The starting design is an 82-residue minibinder that lays two helices against its target, a MafI family immunity protein from Shewanella, or possibly one domain of it.

Target sequence: MKAGFKVKNIDEQIRNLLASATCGLSDFDVKNASEFIDHNEFGVAFELICDQLYENESQISSELIADISRIAKLMQLEDNSWSFLKENVG

Starting design: LEEKLARIKAVKATLERSLNSSVEDFRPFMEEARKEEGEGDEEGKKKKAEFYIELMLAYSRYITFLENRIAAQERKVAAARQ

All structures and binding effects described here are computed, and none has been measured.

The binder's first helix runs from K4, in a salt bridge with target E55, through R7, beside target Y54 and F84, to S22, hydrogen-bonded to target E41. Its second helix carries F51, E54 and L55 past target H39, brings A58, Y59 and Y62 against target F36, and continues to F65 on target F28 and R69 among target D51, Q52 and E55. Every substitution is made in the binder, and each design is compared with the parent sequence, the best one so far.

The first change is K4F, and the predicted hold on the target is looser. Binder K4 loses its salt bridge with target E55, while the new ring settles against target D51, Y54 and F84. Binder R7 leaves target Y54 and finds target D51 and S81. The phenylalanine seems to displace its neighbor without making up for the lost charge pair.

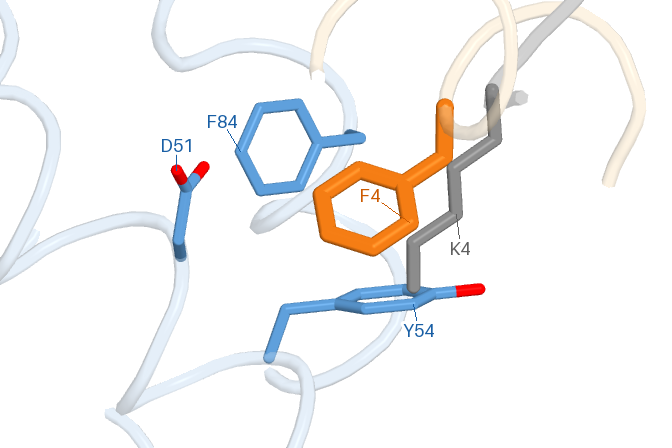
K4F near target D51, Y54 and F84, with the old binder laid onto the new pose and the old side chain gray, the new one orange and target residues blue. Each close-up shows one of several predicted models, with close polar atoms joined by dashes; the description keeps to bonds found in a majority of the models.

For L55S, predicted affinity is compromised. The binder's leucine rests against target F36, H39 and E41, whereas serine only grazes H39. Two contacts of the first helix also disappear. A small polar side chain probably leaves this partly aromatic surface poorly covered.

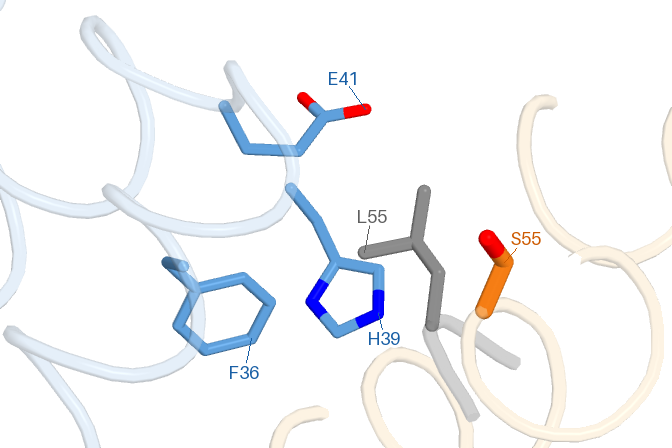
L55S with target F36, H39 and E41.

The R7L substitution reduces predicted affinity. In the parent sequence, the long arginine lies along target Y54 and F84. With leucine, the complex cannot be placed reliably, so the contacts offer no explanation.

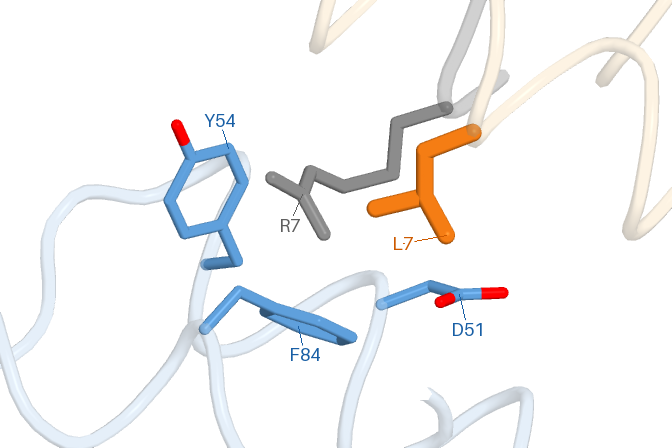
R7L with target D51, Y54 and F84.

V11M/Y59F is a predicted gain for binding. Binder V11 hardly reaches target D51, but methionine extends across target E47, L48 and D51. At binder position 59, removing the hydroxyl costs a hydrogen bond to target E41, while the ring stays against target F36, E41 and V44. Better filling at position 11 is a plausible cause, though the two effects cannot be separated. Both substitutions enter the parent sequence.

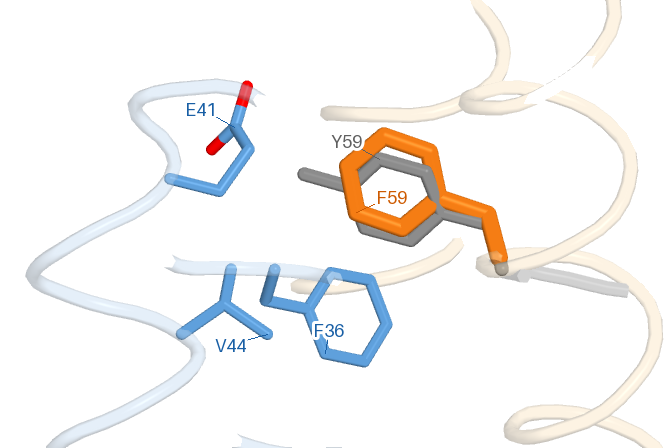
Y59F with target F36, E41 and V44.

The modelled interaction of the M11F variant gains strength over the parent sequence. Phenylalanine keeps contact with target E47 and L48 and exchanges target D51 for V44. A rigid nonpolar ring likely suits the valine and leucine of this patch. Elsewhere, binder K4 moves its salt bridge from target E55 to E57 and bonds to the E55 backbone, while binder R69 lets go of target D51. F11 is carried forward.

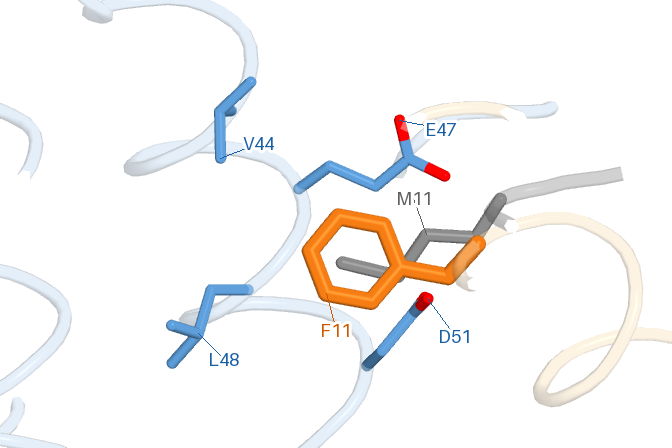
M11F with target V44, E47, L48 and D51.

With A10R, the predicted hold is neither tighter nor looser. Neither alanine nor arginine makes a lasting contact with the target. A positive charge apparently brings little without a partner, even near an acidic surface, and the parent sequence keeps its alanine.

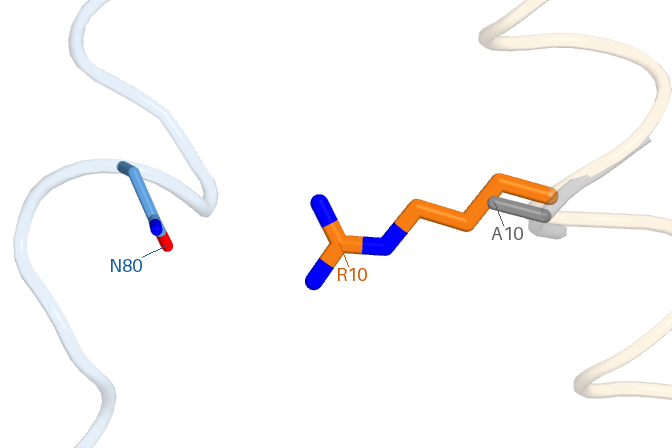
A10R with target N80.

The computed affinity of E54L/F65L is compromised. Binder E54 lies against target H39 and hydrogen-bonds to it, but leucine has no polar group to offer and scarcely meets the ring. Binder L65 still reaches target F28, as phenylalanine does. Binder F11, A58 and Y62 each lose a contact too. The missing histidine bond is a likely contributor, but either substitution could be responsible.

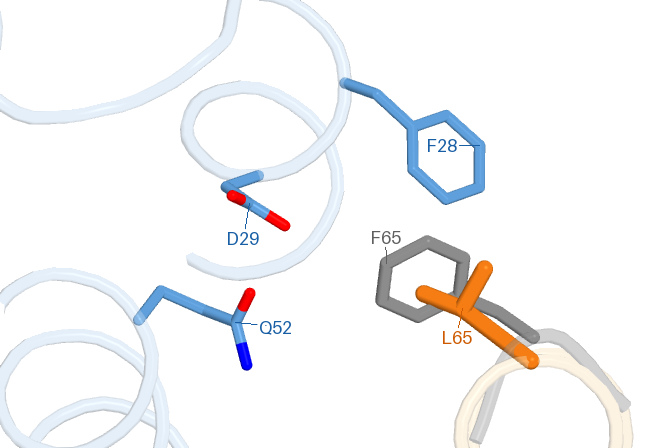
F65L with target F28, D29 and Q52.

The E54D/L55F substitutions sharply reduce predicted affinity. Aspartate keeps the charge of binder E54 but is one carbon shorter, and it has no stable contact with target H39. Binder F55 meets target H39 and E41, just as leucine does, while binder A58 loses target F36. Reach may matter as much as charge at position 54, although the bulkier neighbor could also disturb the fit.

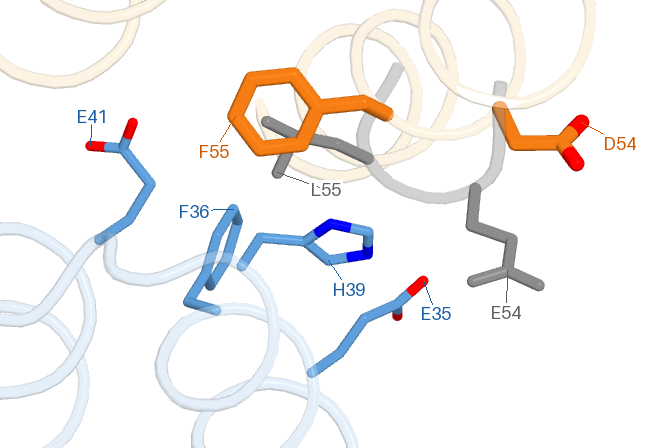
E54D/L55F with target E35, F36, H39 and E41.

F11N/F65I is a large predicted loss for binding. Asparagine gives up the binder ring's contacts with target V44, E47 and L48 for a hydrogen bond to target D51. Binder I65 remains on target F28, but nearby binder Y62 loses its contacts with target F28 and D29. Uncovering the nonpolar patch is the likelier cause, given the result of M11F, though isoleucine may share the cost.

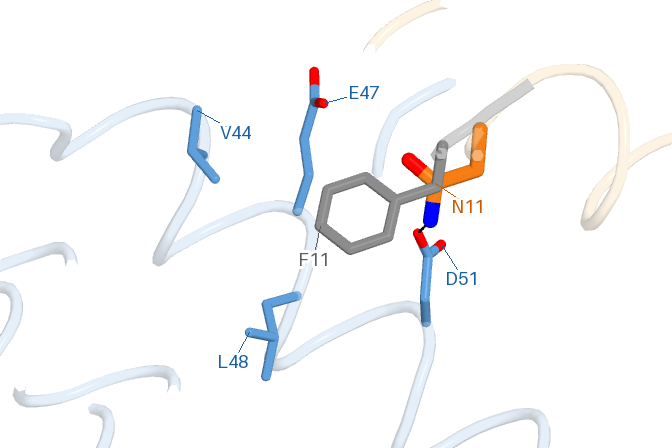
F11N with target V44, E47, L48 and D51.

The I8N variant is predicted to bind more strongly than the parent sequence. Isoleucine merely leans on target E55, whereas asparagine hydrogen-bonds to it. Binder R69 gains a hydrogen bond to target Q52 and binder Q73 gains one to target E55, while binder L15 and Y62 lose contact with target V44 and F36, respectively. An amide appears to suit the glutamate better than a hydrocarbon does. N8 joins the parent sequence.

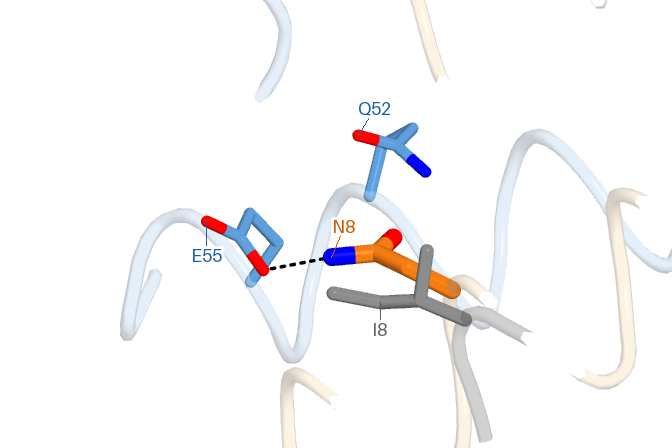
I8N with target Q52 and E55.

Changing the binder by F51W leaves its predicted hold about the same. Both rings lie against target H39. Tryptophan adds a hydrogen bond to that residue involving the backbone, but binder E54 loses its close packing there. The gain and loss may cancel, and F51 stays.

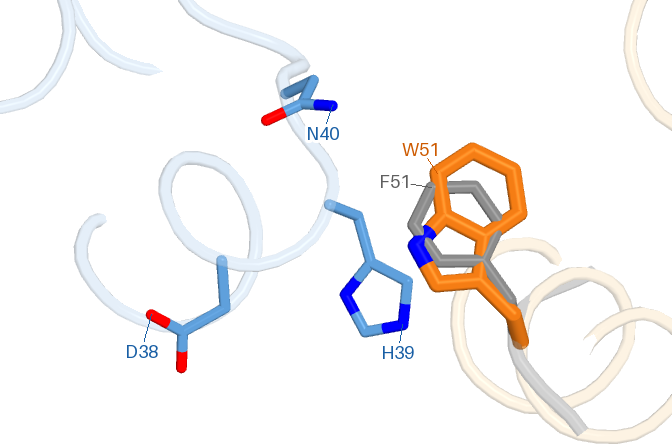
F51W with target D38, H39 and N40.

For R69Q, computed affinity is compromised. The binder's arginine forms a salt bridge with target E55 and a hydrogen bond to target Q52. Glutamine, shorter and uncharged, still touches E55 but makes neither bond. New contacts from binder L15, R61 and Y62 do not compensate, which suggests that the arginine's polar bonds matter.

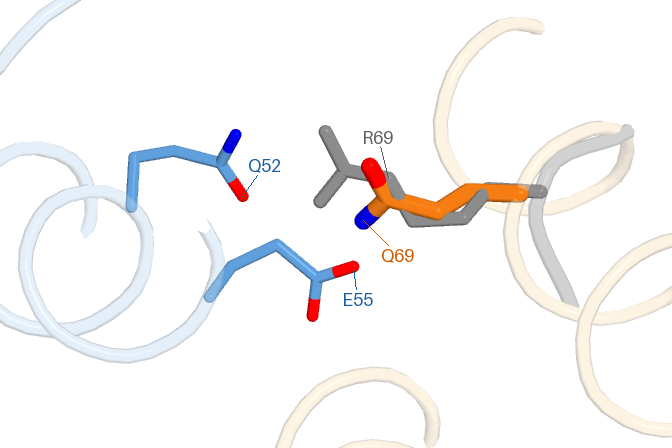
R69Q with target Q52 and E55.

The A58L substitution is neutral with respect to predicted affinity. Leucine meets the same target residues as alanine, E35 and F36, and binder R61 picks up target F28. There seems to be room for a larger side chain but little to gain from it, so alanine remains.

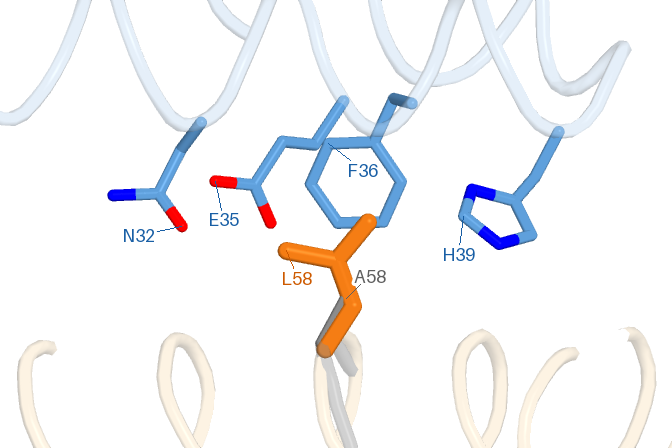
A58L with target N32, E35, F36 and H39.

L55I is predicted to be binding-neutral. In the current parent sequence, binder L55 touches target H39 and E41, and isoleucine keeps both and adds target F36. Set beside L55S, this suggests that nonpolar bulk matters more here than the exact branching. Leucine is retained.

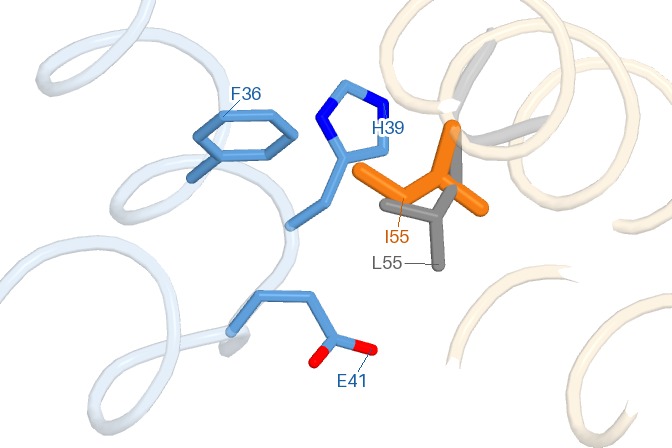
L55I with target F36, H39 and E41.

The modelled interaction of N8R/K9L loses strength against the parent sequence. Binder R8 replaces the asparagine's hydrogen bond with a salt bridge to target E55, while binder position 9 has no settled contact as either lysine or leucine. Meanwhile, binder R69 loses its bond to target Q52 and its close fit against E55. Two arginines may crowd one glutamate, although an indirect effect of K9L cannot be excluded.

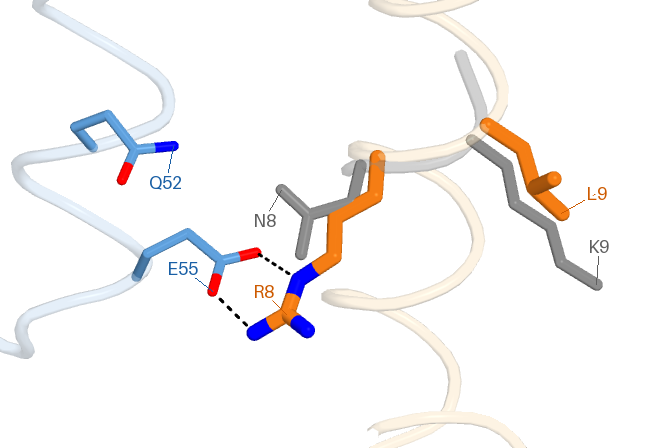
N8R/K9L with target Q52 and E55.

With Y62A, the predicted hold is far looser. The binder's tyrosine spans target F28, N32 and L48, and its hydroxyl can supply the hydrogen bond seen with target D29. Alanine loses all of these and only brushes target F36. Since this is a single substitution, it points directly to Y62 as an anchor, probably because one side chain serves both nonpolar and polar partners.

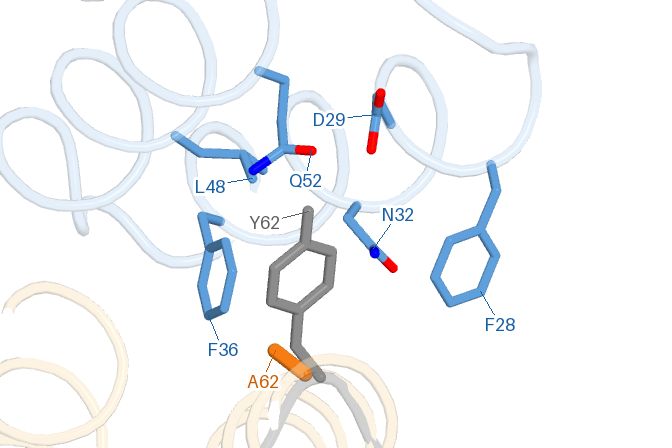
Y62A with target F28, D29, N32, F36, L48 and Q52.

Predicted affinity for R7L/A58K is compromised. Binder L7 stays against target Y54 and F84 but cannot keep the salt bridge that R7 now makes with target D51. Binder K58 gains a salt bridge with target E35 and reaches target H39, while binder E54 loses its grip on that histidine. R7L is also unfavorable alone in an earlier parent sequence, but lysine may add to the cost by displacing E54.

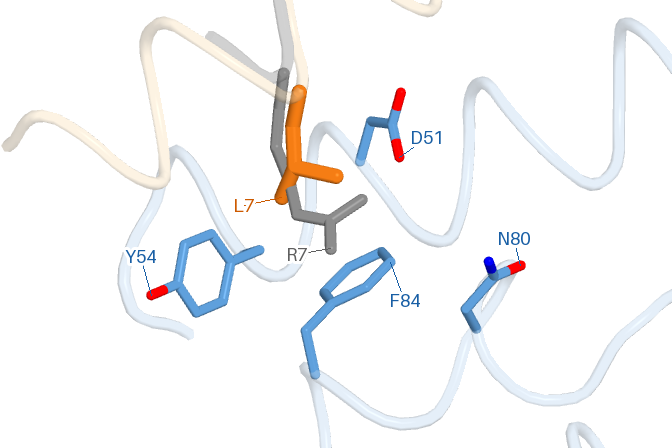
R7L with target D51, Y54, N80 and F84.

The F51V/F59N substitutions reduce predicted affinity. Binder V51 falls nearly out of reach of target H39. Binder N59 keeps only a faint contact with target F36, where phenylalanine covers target F36, E41 and V44. Binder L15 and L55 both come against F36, apparently without replacing the two rings. How the loss divides between the positions is unknown.

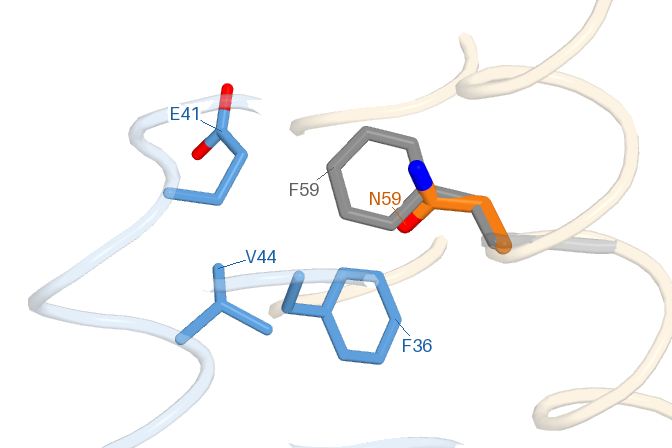
F59N with target F36, E41 and V44.

E54R/L55W is a predicted loss for binding. Binder R54 gives up the hydrogen bond to target H39 and only skims it and target E35. Binder W55 keeps contact with target H39 and E41 and gains hydrogen bonds to both, the first involving the backbone, while binder R61 loses its salt bridge with target E35. Every design that replaces E54 fares worse, which suggests that the glutamate matters, although each carries a second substitution.

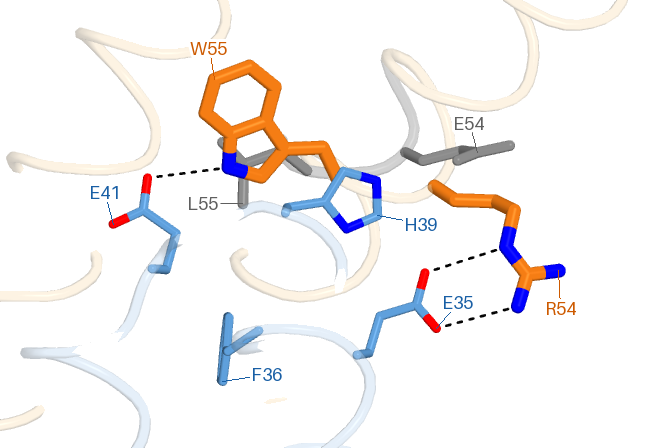
E54R/L55W with target E35, F36, H39 and E41.

The best design overall is the starting design with I8N/V11F/Y59F. It is predicted to bind far better than the start, and its interface is modelled with confidence.

Final design: LEEKLARNKAFKATLERSLNSSVEDFRPFMEEARKEEGEGDEEGKKKKAEFYIELMLAFSRYITFLENRIAAQERKVAAARQ

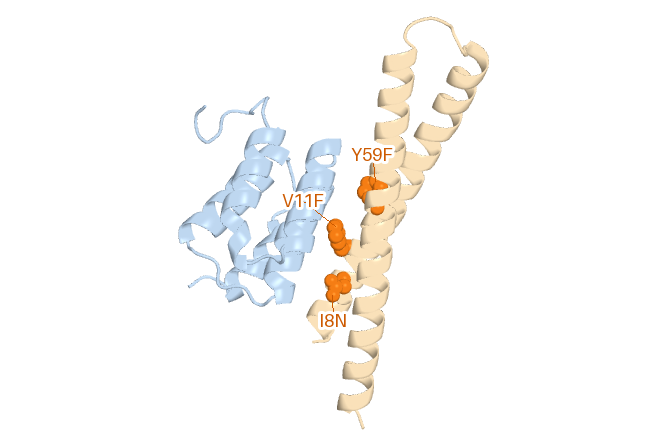
The final complex, with the target pale blue, the binder pale orange and the side chains that differ from the start as orange spheres.

For this target, the predictions favor aromatic side chains over the nonpolar surface. The clearest cases are binder Y62, across target F28, N32 and L48 with a bond to target D29, and binder F11, over target V44, E47 and L48. Binder F59 against target F36 and V44 fits the same pattern, on less direct evidence. Around target H39, they favor phenylalanine or tryptophan at binder position 51, leucine or isoleucine at 55 and, more tentatively, glutamate at 54.

Along the acidic stretch formed by target D51, E55 and E57, the predictions favor well-placed positive charges and hydrogen-bond donors: lysine at binder position 4, arginine at 7 and 69, and asparagine at 8. They disfavor exchanging these for nonpolar residues, removing the charge at 69, or shrinking the side chains at 55 and 62. Small polar residues at 11 and 59 and a second arginine beside target E55 also look best avoided, though each is seen only in a pair. Arginine at 10 and leucine at 58 are tolerated, with no predicted gain in binding.